Researcher: The target is an iron complex transport system ATP-binding protein from Treponema, or possibly one domain of it: METICSIKNLSFSYNSSKKVLDNISFDIHKNEIVGILGKNGSGKTTLLNLITGFLNNYSGEITLYRQNIKDFSLTSRAKTIAYIQQSKLTIPDYYNVEDFILDGRRPFRKFGFYNKKDYDILDKIINQCSLDSFRKRQVSSLSGGELQRCIFAKALMKQCELLIFDEPTSAMDIKYQKDFFELTSIAKQNLEAGILLSIHDINFAVKYCDRLIVLDSGSIIYDNYSKWITIDILKKAFDTDFSETCSEEKYFYY

The starting design is a 63-residue minibinder: DEIEIILYLAYKYEGELDDLAQNLDDNKALEKFVKKIKEYNSDIGKLDFKNPEELLKYFYQFI

What is the site like?

Modeller: It spans target helices carrying L74, T75, A78 and R106, strand residues such as Y83, and loops carrying Y14, N15 and F54 through N57. All structures here are predictions, and the binding verdicts come from scoring their interfaces rather than from measurement. The starting design, our first incumbent, cannot be placed reliably on the target.

Researcher: The first step is Y8->I in the binder's first helix, where the tyrosine has no known partner. What happens?

Modeller: The score cannot separate the two. I8 rests against target F111, but this hydrophobic contact brings no evident advantage, so the incumbent stays.

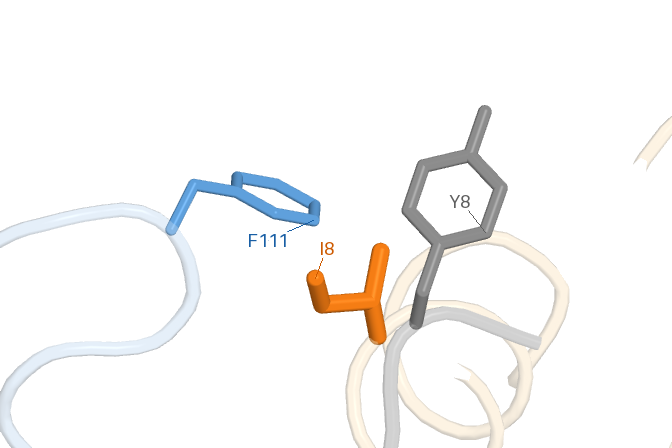
Binder Y8->I beside target F111, with the old side chain gray, the new one orange and target residues blue. Here and below, any dashes link polar atoms that lie close in one sampled model; a bond that most other predictions lack is treated as absent in the text.

Researcher: What about Q22->G in the same helix, again with no contacts to go on?

Modeller: It is predicted to be harmless, though no improvement, and Q22 stays. With both placements uncertain, this says little about what the side chain could do.

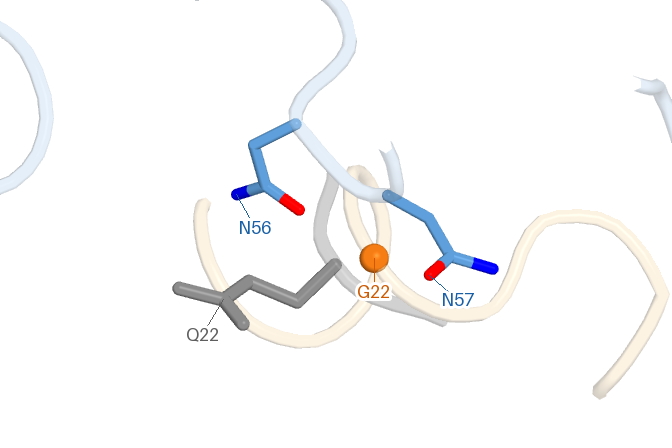
Binder Q22->G with target N56 and N57.

Researcher: And L7->A together with E14->K? Both lie in helix 1, without established partners.

Modeller: The pair is inferior by the score and is dropped. The binder still has no dependable position, and the loss cannot be divided between trimming a hydrophobic side chain and reversing a charge.

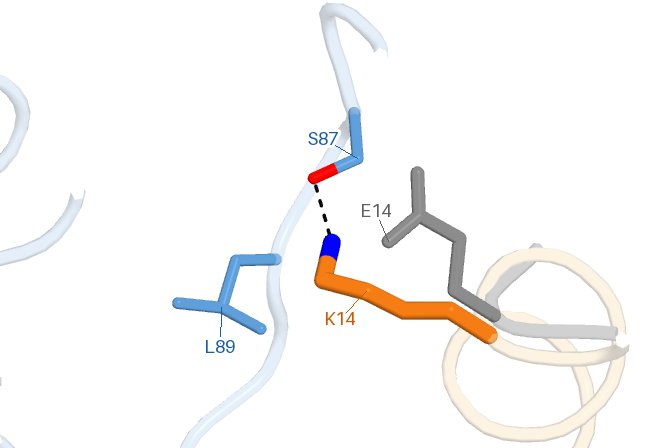
Binder E14->K near target S87 and L89, with the old binder laid onto the new pose.

Researcher: In helix 3, Y60 has no assignable contacts either. How does Y60->R fare?

Modeller: Weaker binding is predicted, so Y60 remains. A flexible, charged side chain may be a poor substitute for an aromatic ring, but no trustworthy pose supports that explanation.

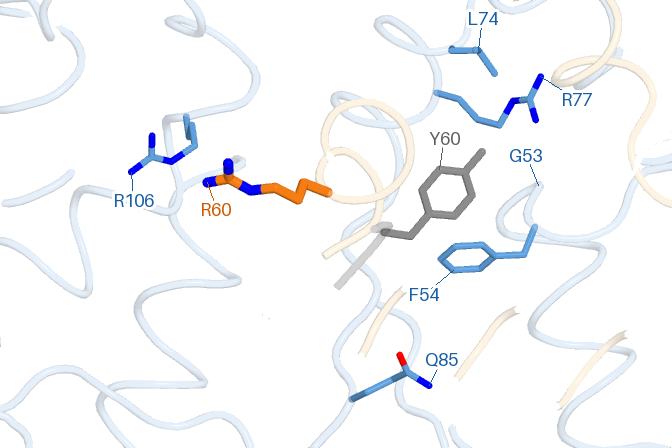
Binder Y60->R with target G53, F54, L74, R77, Q85 and R106.

Researcher: L56->F puts a ring in the same helix, at another position with unknown partners. What follows?

Modeller: The variant is level with the incumbent by the score. Its placement remains uncertain, and the extra bulk is not adopted.

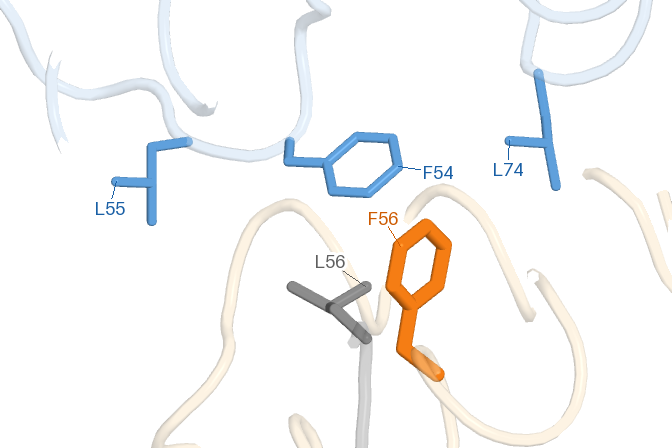
Binder L56->F with target F54, L55 and L74.

Researcher: What does E53->V do? This helix 3 glutamate also lacks a defined contact.

Modeller: It is predicted to be helpful and gives a new incumbent. The binder now settles on the target, with V53 against target F54 and L55. Those nonpolar side chains probably accept a small hydrophobic neighbour more readily than a carboxylate, which is costly to take out of water.

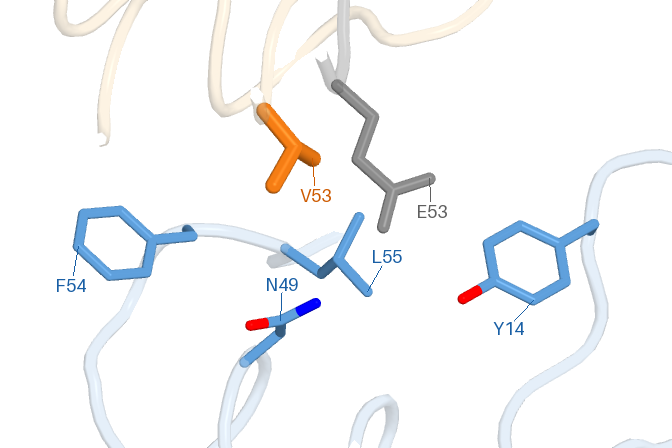
Binder E53->V with target Y14, N49, F54 and L55.

Researcher: Binder D25, in a loop, hydrogen-bonds to target N15. What comes of D25->E?

Modeller: The variant is predicted to bind far more weakly, and D25 is kept. The pose becomes unreliable. Since the charge is unchanged, reach is the likely issue: an extra methylene may carry the carboxylate beyond its hydrogen-bonding position.

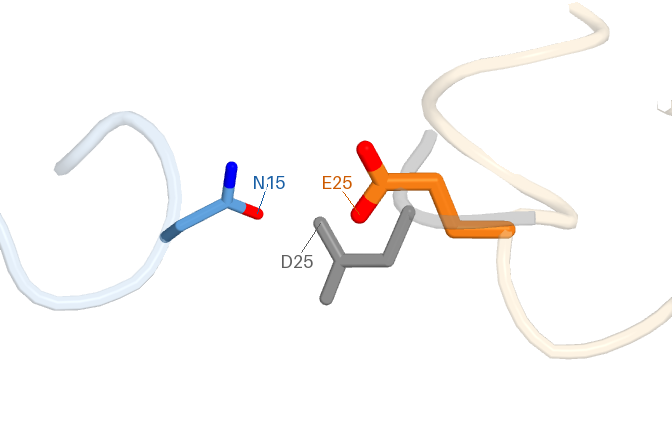
Binder D25->E near target N15, with the variant laid onto the earlier design's pose.

Researcher: Next is I6->V in helix 1, where the isoleucine makes no consistent contact with the target.

Modeller: By the score it is inferior, so I6 stays. Valine finds no regular partner either, leaving the result unexplained by contacts. The missing methyl group might matter to the binder's own core.

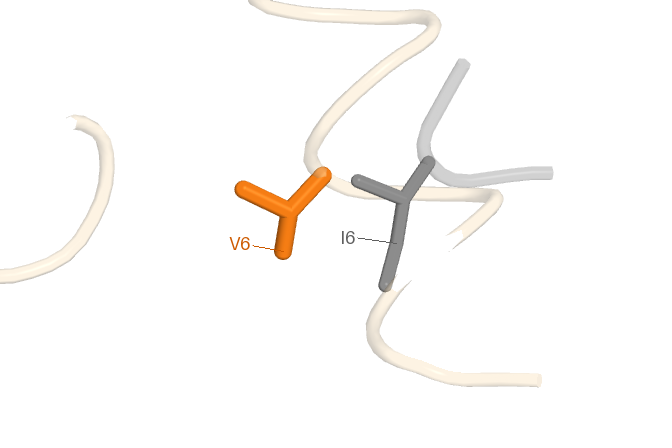
Binder I6->V, with no target residue close enough to be drawn.

Researcher: In the incumbent, binder Y8 lies against target F111. How about Y8->E?

Modeller: That edit is predicted to be harmful and is discarded. The binder's placement turns doubtful. Given that isoleucine was tolerated on the starting design, the trouble may be the added charge beside a phenyl ring rather than a need for tyrosine itself.

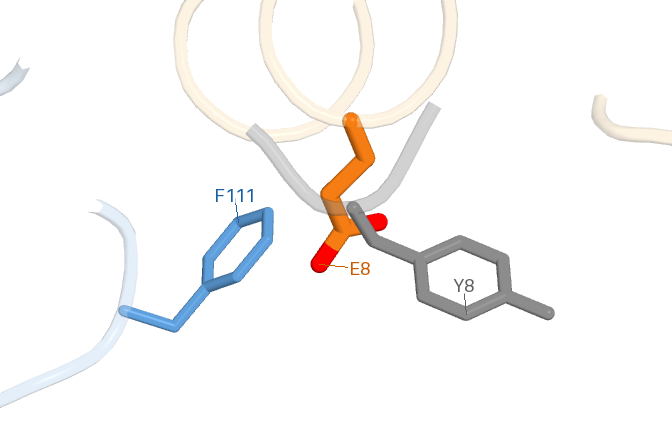
Binder Y8->E with target F111.

Researcher: This step combines two binder loop edits, L24->P and I63->V. L24 touches target L55, while I63 touches target L74 and A78.

Modeller: Together they are superior by the score, and both enter the incumbent. P24 meets target Y14 as well as L55, whereas V63 retains only L74. Binder A21 gains a backbone-to-backbone hydrogen bond with target N56, and binder D25 now touches target Y14 and bonds to the backbone of N15. Meanwhile, binder E14 loses contacts with target T75, and binder D18 its bond to the backbone of target L74. Proline may stiffen the loop in a useful shape, but neither edit can be credited alone.

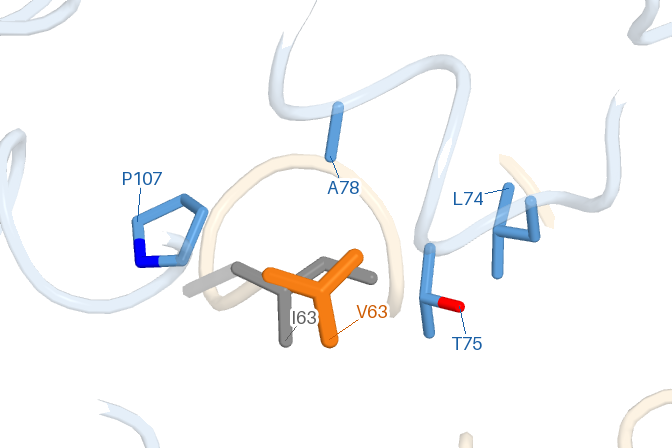
Binder I63->V with target L74, T75, A78 and P107.

Researcher: Binder D18, in helix 1, only grazes target N56, S73, L74 and R77. What is the effect of D18->A?

Modeller: The prediction is weaker binding, so D18 is retained. A18 just brushes target N56. Binder E14 trades its hydrogen bonds to target S73 and T75 for contacts with L74, and binder Y11 leaves target T75. The aspartate may help hold this helix in position, perhaps through attraction to target R77.

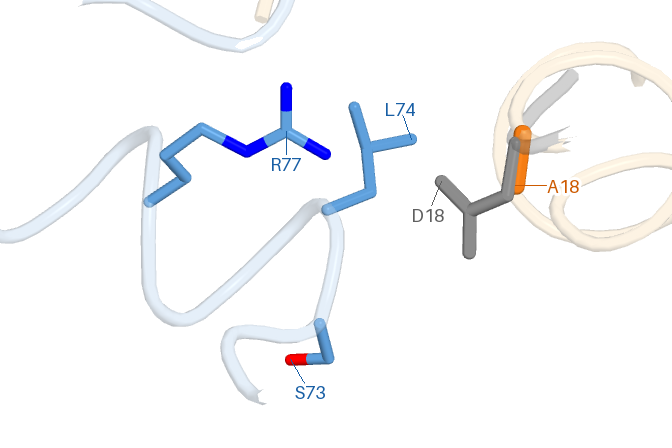
Binder D18->A with target S73, L74 and R77.

Researcher: And E54->Q in helix 3, where the glutamate has no lasting target partner?

Modeller: The incumbent is superior by the score and stands. Q54 has no lasting partner either, yet binder Q22 loses its backbone hydrogen bond to target N56, and binder P24 and D25 come away from target Y14. Removing the charge may shift the binder indirectly, though the contacts do not show how.

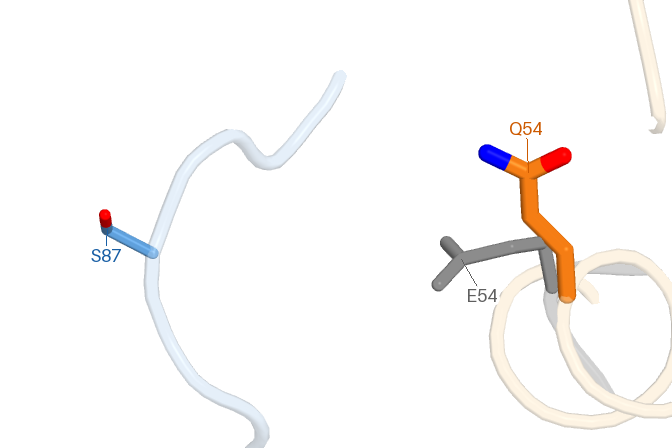
Binder E54->Q with target S87.

Researcher: Binder L17, in helix 1, makes marginal contact with target L74. Where does L17->T lead?

Modeller: It is predicted to be very harmful, and leucine stays. No reliable pose remains. So light a contact hardly explains this; more plausibly, L17 supports the binder's fold, and threonine is smaller, more polar and less suited to a helix.

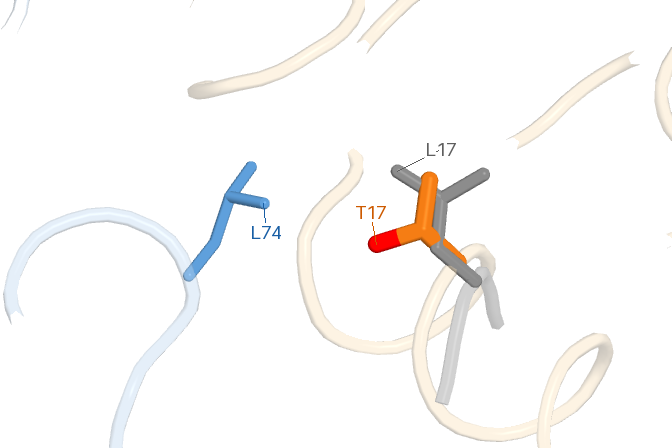
Binder L17->T with target L74.

Researcher: Binder Q22 now sits against target N56 and N57, with its backbone hydrogen-bonded to N56. What about Q22->N?

Modeller: This variant is predicted to bind more tightly and becomes the incumbent. N22 hydrogen-bonds to target N56, giving up the other contacts. The shorter amide may fit this polar spot with less loss of flexibility. Glycine made no difference here, but that was before the binder had a settled position.

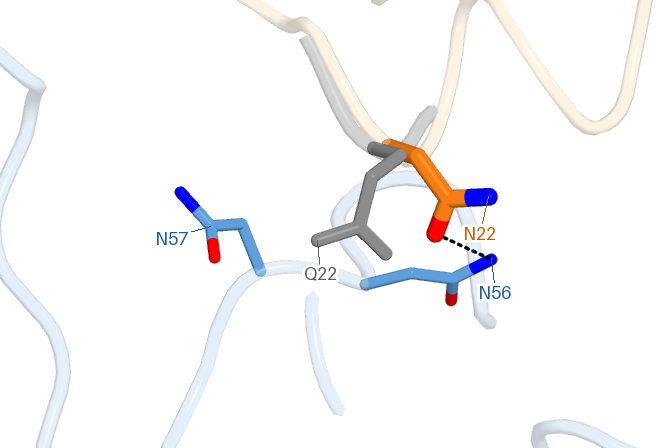
Binder Q22->N with target N56 and N57.

Researcher: At the binder's C-terminus, V63 currently touches target L74 and A78. How does V63->L compare?

Modeller: Tighter binding is predicted, and the edit is carried forward. L63 covers target L74, T75 and A78, probably because leucine reaches farther than valine across this largely nonpolar patch. Binder L7 gains target P107, and the backbone of binder K57 bonds to target Q85. Binder I3, L7 and Y8 lose target Y95, K110 and F111 respectively, so those contacts appear dispensable.

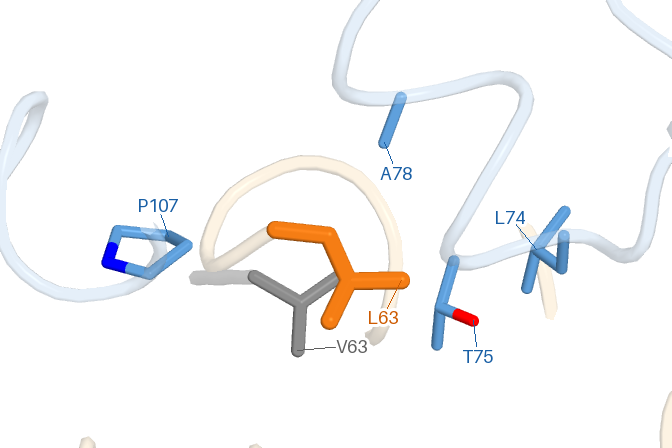
Binder V63->L with target L74, T75, A78 and P107.

Researcher: Which design is best overall?

Modeller: The incumbent from that step, carrying Q22->N, L24->P, E53->V and, by way of valine, I63->L. It is far superior to the start by the score, and its interface is predicted with confidence.

Its sequence is: DEIEIILYLAYKYEGELDDLANNPDDNKALEKFVKKIKEYNSDIGKLDFKNPVELLKYFYQFL

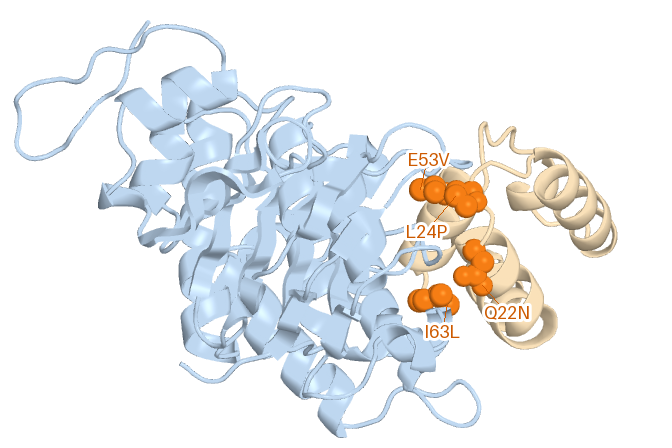
The whole final complex, with the target pale blue, the binder pale orange and side chains that differ from the start as orange spheres.

Researcher: So what does this target want from a binder?

Modeller: The predictions favor hydrophobic cover over two patches. Binder V53 and L56 cover target L55 and F54, and L63 covers target L74, T75 and A78. Binder Y60 spans both, also touching target T52 and Y83 and hydrogen-bonding to the backbone of R77, A78 and I81. Alongside, binder K57 hydrogen-bonds to target N49, Y83 and Q85.

At the target's loops, they favor compact residues: binder P24 against target Y14 and L55, D25 bonded to target N15, and N22 beside the backbone pairing of binder A21 with target N56. Along helix 1, binder E14 bonds to target S73 and T75, while I3 and L7 lie against target R106, which also forms a salt bridge with binder D1. Several of these residues were never varied alone, so their importance is inferred from the model.

The predictions argue against glutamate at binder positions 8, 25 and 53, and arginine at 60. They also favor keeping binder I6, L17, D18 and E54, since a residue that has little or no contact with the target may still support the interface.